A tryptophan stands out at this site. It is flat, greasy and large, and beside it lie a methionine and a leucine, while a glutamate and an arginine sit next to each other a short way off. A binder here has to satisfy an oily patch and a charged one at once. The target is a toxin from the bacterium Aurantimonas sp. 22II-16-19i, and the binder is a nanobody, which reaches its target mainly through three loops, CDR1, CDR2 and CDR3. The structures and binding outcomes described here all come out of a computer model; none was measured in a lab.

Target sequence: MKIAWSDEKDAILKQQYGFGFDRVVVALSAERLLDERAHPNRVRYPHQYQWIVEIDGYAWVVPFVRRADGVFFKTMYPSRKATKHYLESRK

Starting binder sequence: QVQLVESGGGLVQAGGSLRLSCAASGRISAAYRMGWFRQAPGKEREFVAAIGGIFDKTYYADSVKGRFTISRDNAKNTVYLQMNSLKPEDTAVYYCAALYPYSRSLSEDAVDYWGQGTQVTVSS

Here is the predicted structure of the unmutated complex.
Amino acid sequence: MKIAWSDEKDAILKQQYGFGFDRVVVALSAERLLDERAHPNRVRYPHQYQWIVEIDGYAWVVPFVRRADGVFFKTMYPSRKATKHYLESRK
Amino acid sequence: QVQLVESGGGLVQAGGSLRLSCAASGRISAAYRMGWFRQAPGKEREFVAAIGGIFDKTYYADSVKGRFTISRDNAKNTVYLQMNSLKPEDTAVYYCAALYPYSRSLSEDAVDYWGQGTQVTVSS
């Protein structure tokens, strides 16, 4: 599986959060994937999916599109709703 | 609804090989680890092997490392357990299992879905 992203977007994320998409790849390799779901706005984003990934005890939403041989990450953002749902409510 | 159906169990002599299959029906999140547990008569069910994550990371109980190999075919929604160098101690009912999406535990407590089990008997 090939994983790709925009270098420009990655730089913006690193400035905003102190890390970028490479931390998502590390988390996936460490089996921190919490869920996979279709993008909730199917009308605007009919071909996008989301991975919910745990990084440093918090859930991040990673929208992506599928390609023939992999995925392309669109962005990433932390989610309090996903953190409560996937990390705090499941015991 | 998710159903897990095992096949490939049977009787084999010590030193022999068997390959178990587990076909999953219904939707299982890609976050789930798929794996195998086993239960010998009079004993608790114990972890054997699991495969999961985007990169197909594998896990094995110490008692089977080097002898058993877990793999999966996502196109067929099927998980395989290749069992080589079988010993009488491997005699058990083998259960396919889907383990909770975010779980570092490889115990029964992490299992959301169980198969019905398939008997493996290893004669000396």

Residues are numbered sequentially along each chain as shown, not by an antibody scheme. The tryptophan is the target's Trp51, its greasy neighbors are Met1 and Leu28, and the charged pair is Glu31 and Arg32.

In the starting model, the binder's Ile54 and Phe55 (CDR2) cover the greasy patch. Arg33 (CDR1) forms a salt bridge with Glu31, and Tyr59 (CDR2) hydrogen-bonds to the same glutamate. From CDR3, Tyr100 and Asp112 engage the target's Arg90, while Tyr102 reaches Leu34, Glu54 and Leu87. Each round below changes this parent, or whichever design has replaced it.

## Round 1: leucine in place of Tyr59

Following leucine in place of Tyr59, this binder is predicted to bind the target less tightly, so the parent stays. Tyr59 sits in CDR2, where it hydrogen-bonds to the target's Glu31 and rests against it. With leucine, the model finds no placement it can trust, so there are no new contacts to read. A likely reason is polarity: leucine cannot hydrogen-bond through its side chain, and it offers a charged glutamate little in return.

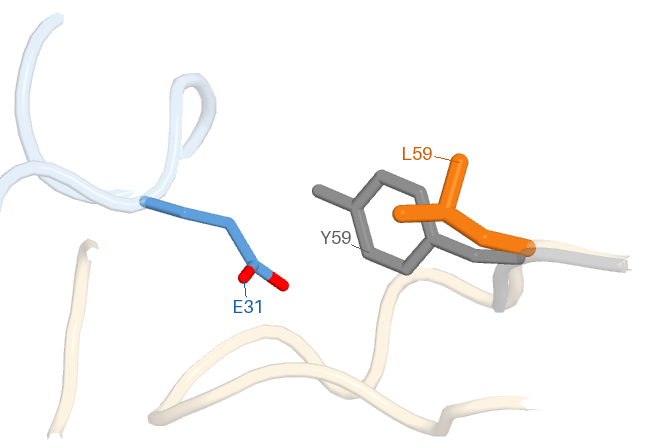
Leucine in place of Tyr59, laid onto the earlier design's pose, near the target's Glu31; the old side chain is gray, the new one orange and the target blue. Each close-up shows one of several predicted models, with close polar atoms joined by dashes; the description keeps to bonds found in a majority of the models.

## Round 2: histidine in place of Gly52

Binding of the target after histidine in place of Gly52 is predicted to deteriorate, and the parent is again unchanged. Gly52 is also in CDR2, and its contact with the target's Glu31 is marginal. The histidine version has no dependable pose either. Size may be the problem: glycine has no side chain, and a bulky ring in its place needs room that this close-fitting loop may not have.

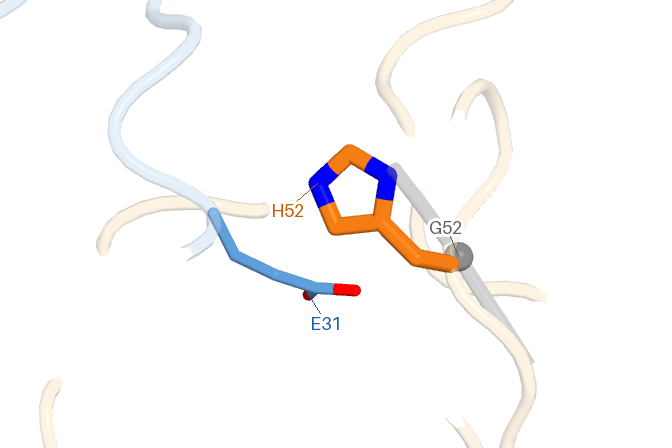
Histidine in place of Gly52, laid onto the earlier design's pose, with the target's Glu31.

## Round 3: arginine in place of Ser103

Arginine in place of Ser103, against this target: favorable, by the model's prediction, and the mutation is carried into a new parent. Ser103, in CDR3, has no lasting contact with the target. The arginine side chain hydrogen-bonds to the backbone of the target's Lys91. In CDR1, the binder's Ser29 also gains a hydrogen bond, to the backbone of Glu36. The simplest reading is reach: a long, polar side chain can find a partner that a short serine cannot.

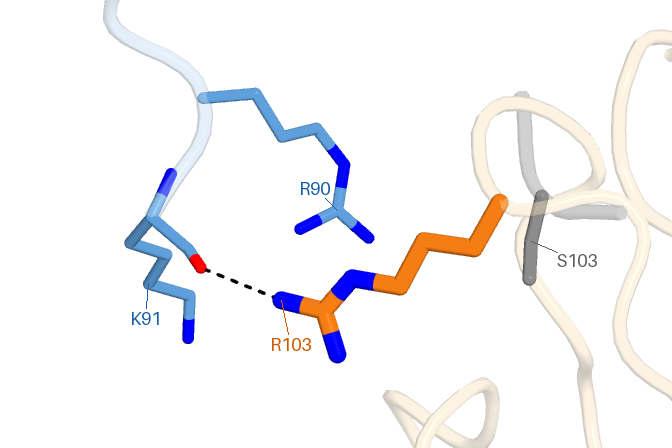
Arginine in place of Ser103, with the target's Arg90 and Lys91.

## Round 4: threonine in place of Ser29

The short version for threonine in place of Ser29: likely better binding, as modelled, and this version becomes the parent. The contacts point the other way. Ser29 hydrogen-bonds to the target's Asp35 and to the backbone of Glu36, whereas Thr29 only grazes those two residues. Arg103 also ends up near the target's Arg32, where two positive charges should repel. Nothing in the contacts explains the gain, so it is best taken as a prediction without a known cause.

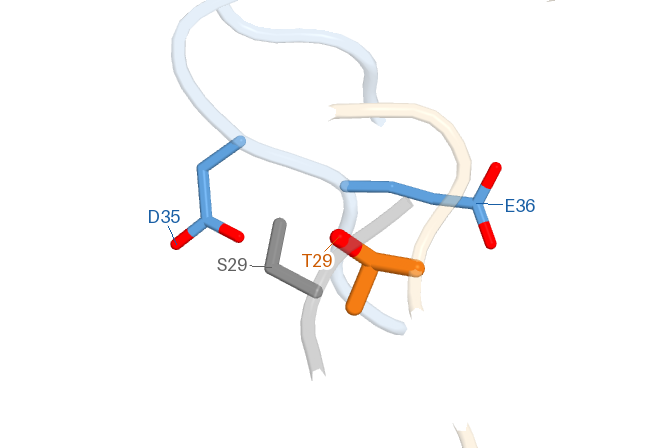
Threonine in place of Ser29, with the target's Asp35 and Glu36.

## Round 5: alanine in place of Pro101

With alanine in place of Pro101, this binder is expected to bind the target more tightly, and the parent is updated to include it. Pro101, in CDR3, has only a slight contact with the target's Glu31; Ala101 settles against that residue. Thr29 now rests on Glu36 as well. The crowding of like charges at the target's Arg32 passes from Arg103 to its neighbor Arg104, so that strain is moved rather than removed. The smaller alanine may let the loop sit closer to Glu31.

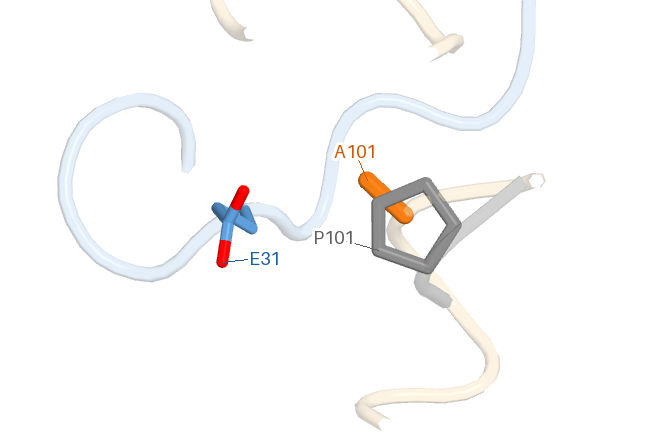
Alanine in place of Pro101, with the target's Glu31.

## Round 6: leucine in place of Tyr100

Binding after leucine in place of Tyr100 is predicted to deteriorate, and the parent stands. In this parent, Tyr100 no longer engages Arg90 as it did at the start. Its side chain hydrogen-bonds to the backbone of the target's Leu34 and lies against that residue. Leu100 loses both contacts and only brushes Arg90. Tyr102 shifts too, giving up Glu54 and Arg32 for Arg90, while Tyr59 presses on Glu31. Leucine is greasy enough for Leu34 but cannot supply the hydrogen bond, which probably matters here.

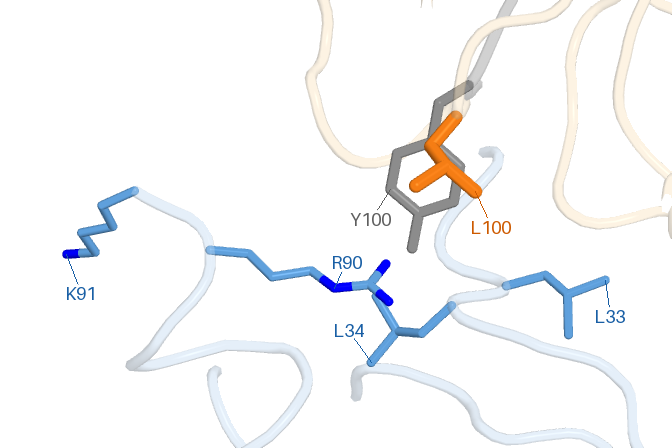
Leucine in place of Tyr100, with the target's Leu33, Leu34, Arg90 and Lys91.

## Round 7: arginine in place of Lys57

Arginine in place of Lys57, against this target: no effect, according to the model, and the parent is kept. Lys57, in CDR2, leaned on Glu31 in the starting design but has no lasting contact in the current parent. Arg57 comes only lightly near the target's Ser29 and Glu31. The positive charge is the same before and after, which fits a flat result.

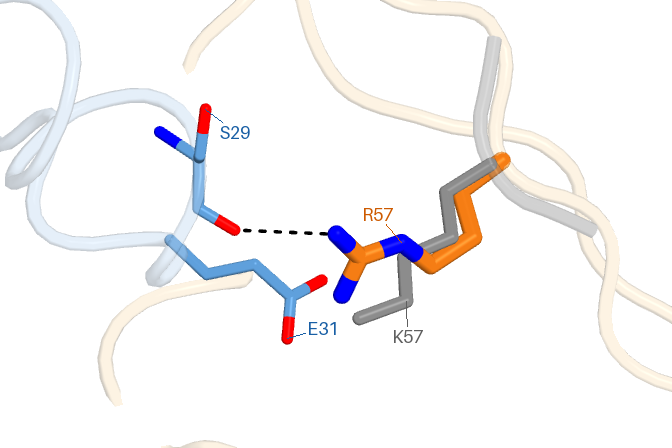
Arginine in place of Lys57, with the target's Ser29 and Glu31.

## Round 8: serine in place of Gly53

The short version for serine in place of Gly53: likely better binding, on the model's estimate, and the parent now carries this serine. Gly53, in CDR2, does not touch the target, and Ser53 does little more than skim Met1. The larger changes are next door. The backbone of Ile54 forms a hydrogen bond with the backbone of Met1, and Ala30 (CDR1) settles on Trp51. Tyr102 gives up Leu87. The serine may help indirectly, by favoring a loop shape that brings its neighbors into contact.

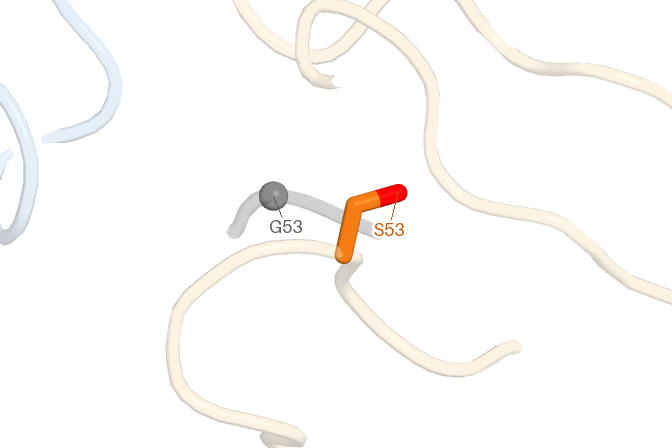
Serine in place of Gly53; no target residue is close enough to be drawn.

## Round 9: proline in place of Tyr100

Following proline in place of Tyr100, the binder is predicted to bind the target less tightly, so the parent remains. Proline leaves position 100 without a target contact, losing the hydrogen bond to the backbone of Leu34 and the packing beside it. The damage spreads: Arg33 loses its salt bridge with Glu31, Ile54 its backbone bond with Met1, and Tyr102 its contact with Arg32. Ala31 picks up Asp35, a small return. Proline has neither the aromatic ring nor the hydroxyl that tyrosine uses here.

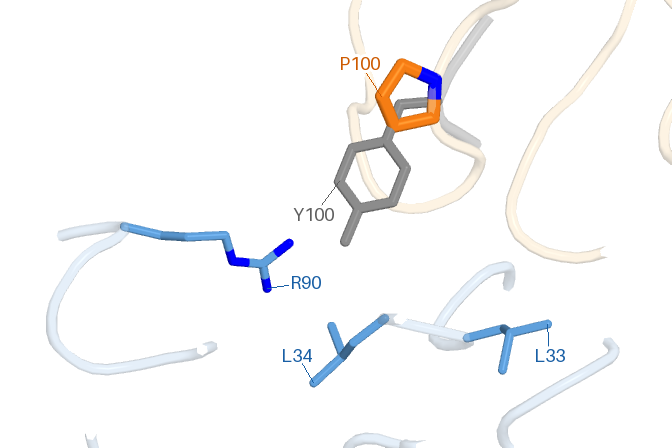
Proline in place of Tyr100, with the target's Leu33, Leu34 and Arg90.

## Round 10: glutamate in place of Asp109

Binding of the target after glutamate in place of Asp109 is predicted to remain comparable, and the parent does not change. Position 109, in CDR3, has no lasting target contact with either residue. The charge is also preserved, so there is little here for the interface to notice.

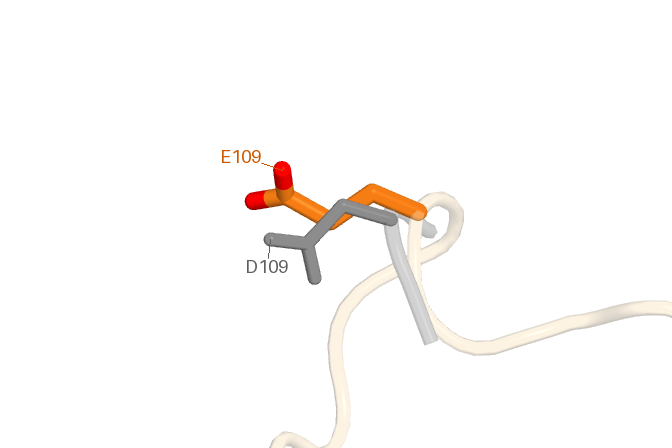
Glutamate in place of Asp109; no target residue is close enough to be drawn.

## Round 11: threonine in place of Ser107

Threonine in place of Ser107, against this target: no effect, as computed, and the parent is retained. This CDR3 position is also clear of the target before and after. Threonine keeps serine's hydroxyl and adds only a little bulk.

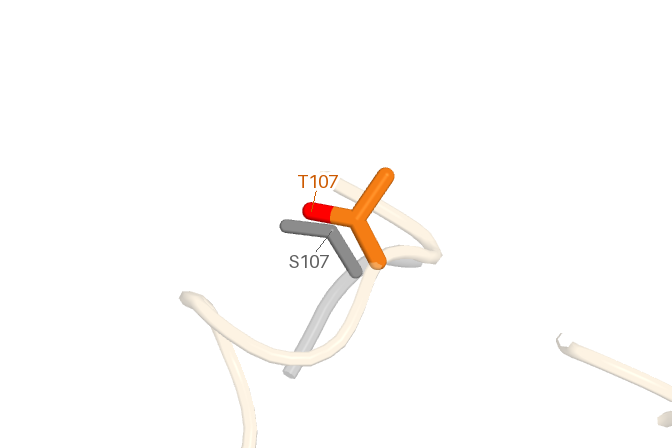
Threonine in place of Ser107; no target residue is close enough to be drawn.

## Round 12: glutamine in place of Ile54

The short version for glutamine in place of Ile54: likely much worse binding, in the model's view, and the parent is kept. Ile54 is the CDR2 residue that covers the greasy patch, touching Met1, Leu28 and Trp51 and hydrogen-bonding to Met1 through its backbone. Gln54 keeps only its packing against Met1. Ala30 leaves Trp51, and Phe55 leaves Ile3. Some contacts appear elsewhere, including one from Arg104 to the backbone of the target's Ala30, but they do not make up for the loss. A polar side chain is probably a poor match for such an oily surface.

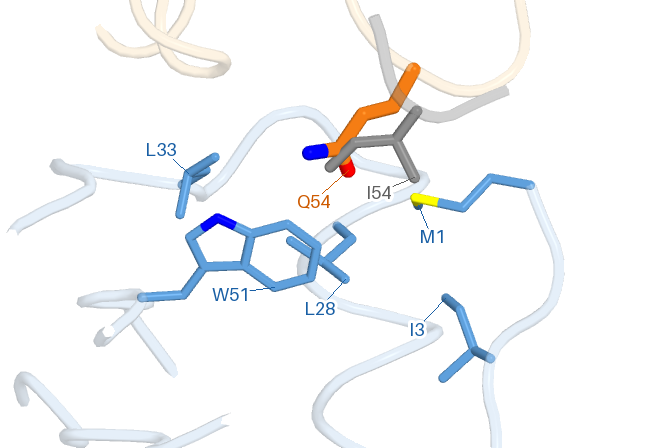
Glutamine in place of Ile54, with the target's Met1, Ile3, Leu28, Leu33 and Trp51.

## Round 13: leucine in place of Tyr100, on the newer parent

Leucine in place of Tyr100, now in the parent that carries Ser53, is predicted to make the binder hold the target far less tightly. The parent stays. Here Leu100 has no lasting target contact at all, so the hydrogen bond to the backbone of Leu34 and the packing on that residue both go. Ile54 also loses its backbone bond with Met1. As before, a greasy side chain without a hydroxyl seems unable to stand in for tyrosine.

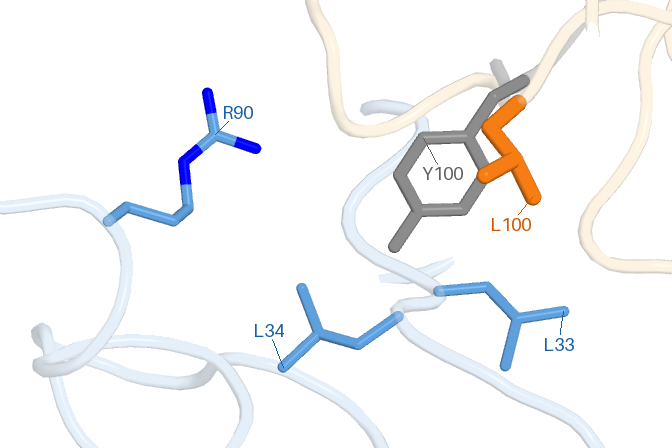
Leucine in place of Tyr100 in the newer parent, with the target's Leu33, Leu34 and Arg90.

## Round 14: aspartate in place of Ser105

Binding after aspartate in place of Ser105 is predicted to remain comparable, leaving the parent as it is. Position 105, in CDR3, does not meet the target with either residue. Even an added negative charge appears to matter little at this distance.

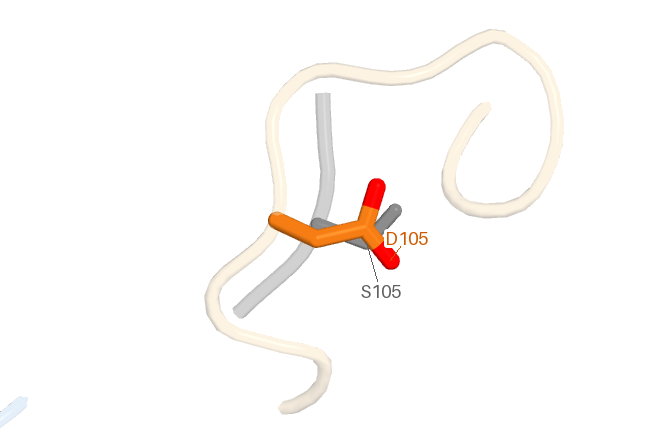
Aspartate in place of Ser105; no target residue is close enough to be drawn.

## Round 15: glycine in place of Asp56

Glycine in place of Asp56, against this target: no effect, the model suggests, and the parent holds. Asp56 lies in CDR2 close to the key Ile54, yet it has no lasting target contact, and neither does Gly56. With no contact to lose, removing the side chain costs little.

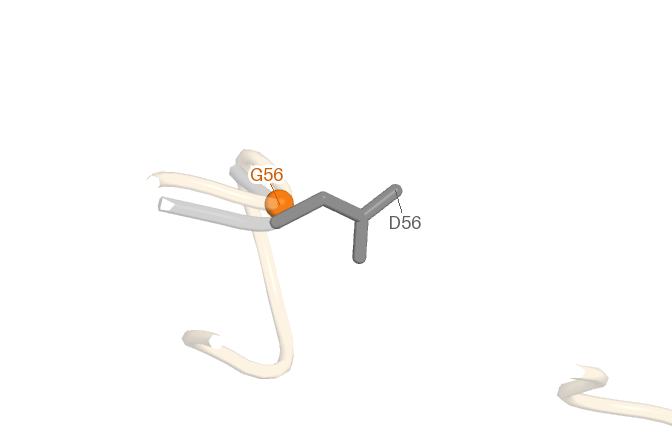
Glycine in place of Asp56; no target residue is close enough to be drawn.

## Round 16: threonine in place of Arg104

The short version for threonine in place of Arg104: likely no change, by prediction, and the parent is not replaced. This is less obvious than it sounds. Arg104, in CDR3, hydrogen-bonds to the backbone of the target's Glu31 and lies against it, but it also sits close to the like-charged Arg32. Thr104 has none of these contacts, while Tyr102 gains a hydrogen bond to Arg32. Losing good contacts and relieving a repulsion may roughly cancel.

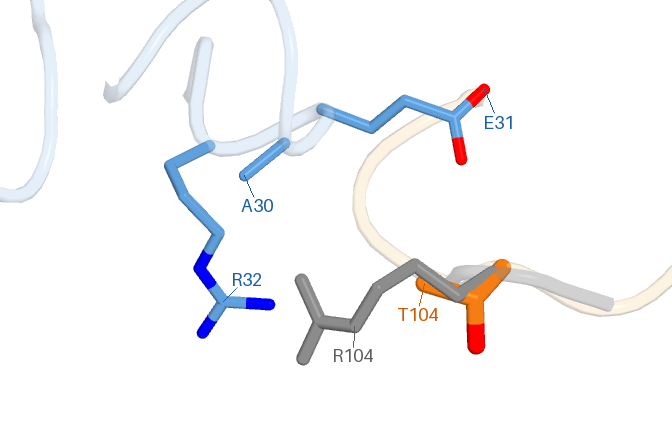
Threonine in place of Arg104, with the target's Ala30, Glu31 and Arg32.

## The best design

The overall best is the parent from Round 8. It carries four mutations: threonine at 29, serine at 53, alanine at 101 and arginine at 103. It is predicted to bind far better than the starting design.

Final binder sequence: QVQLVESGGGLVQAGGSLRLSCAASGRITAAYRMGWFRQAPGKEREFVAAIGSIFDKTYYADSVKGRFTISRDNAKNTVYLQMNSLKPEDTAVYYCAALYAYRRSLSEDAVDYWGQGTQVTVSS

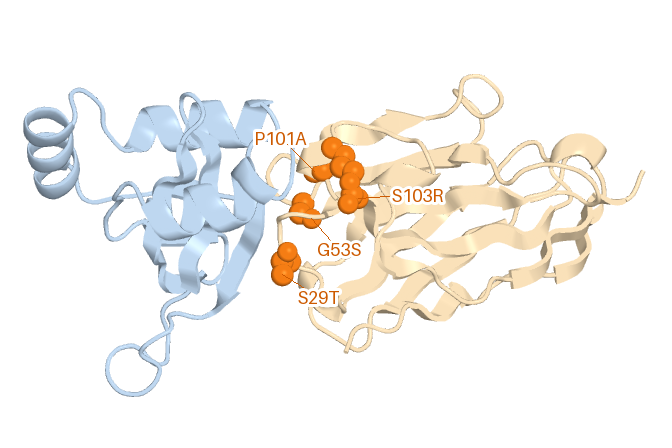
The whole final complex, with the target in pale blue, the binder in pale orange and the side chains that differ from the start as orange spheres.

## What this target wants from a binder

The predictions favor a greasy side chain at position 54, set against Met1, Leu28 and Trp51. Polar glutamine there is costly. Phe55 extends the same cover over Ile3 and Leu28, though it was never varied.

They also favor tyrosine at position 100, where both aromatic bulk and a hydrogen bond to the backbone of Leu34 are available. Leucine fails there in two different parents, and proline fails as well.

Around Glu31, the predictions favor side chains that can answer a negative charge. Tyr59 hydrogen-bonds to it, and leucine does worse in that place. Arg33 forms the salt bridge; it was not varied, so its importance is inferred from its contact. Tyr102, which reaches Arg32, Leu34 and Glu54, is likewise untested.

Small residues suit some spots. Gly52 does not tolerate histidine, although serine next door at 53 is favored. Alanine at 101 and threonine at 29 are also favored, the latter without a clear reason. Arginine at 103 helps when introduced, but its contact with Lys91 is not among those in the final model, so that explanation remains tentative.

Positions 56, 105, 107 and 109 accept the changes tried and make no lasting contact, so they offer freedom more than affinity. Lysine and arginine look interchangeable at 57, and position 104 can apparently do without its arginine. Above all, the predictions advise against giving up grease at 54 or the tyrosines at 59 and 100, and against adding bulk at 52.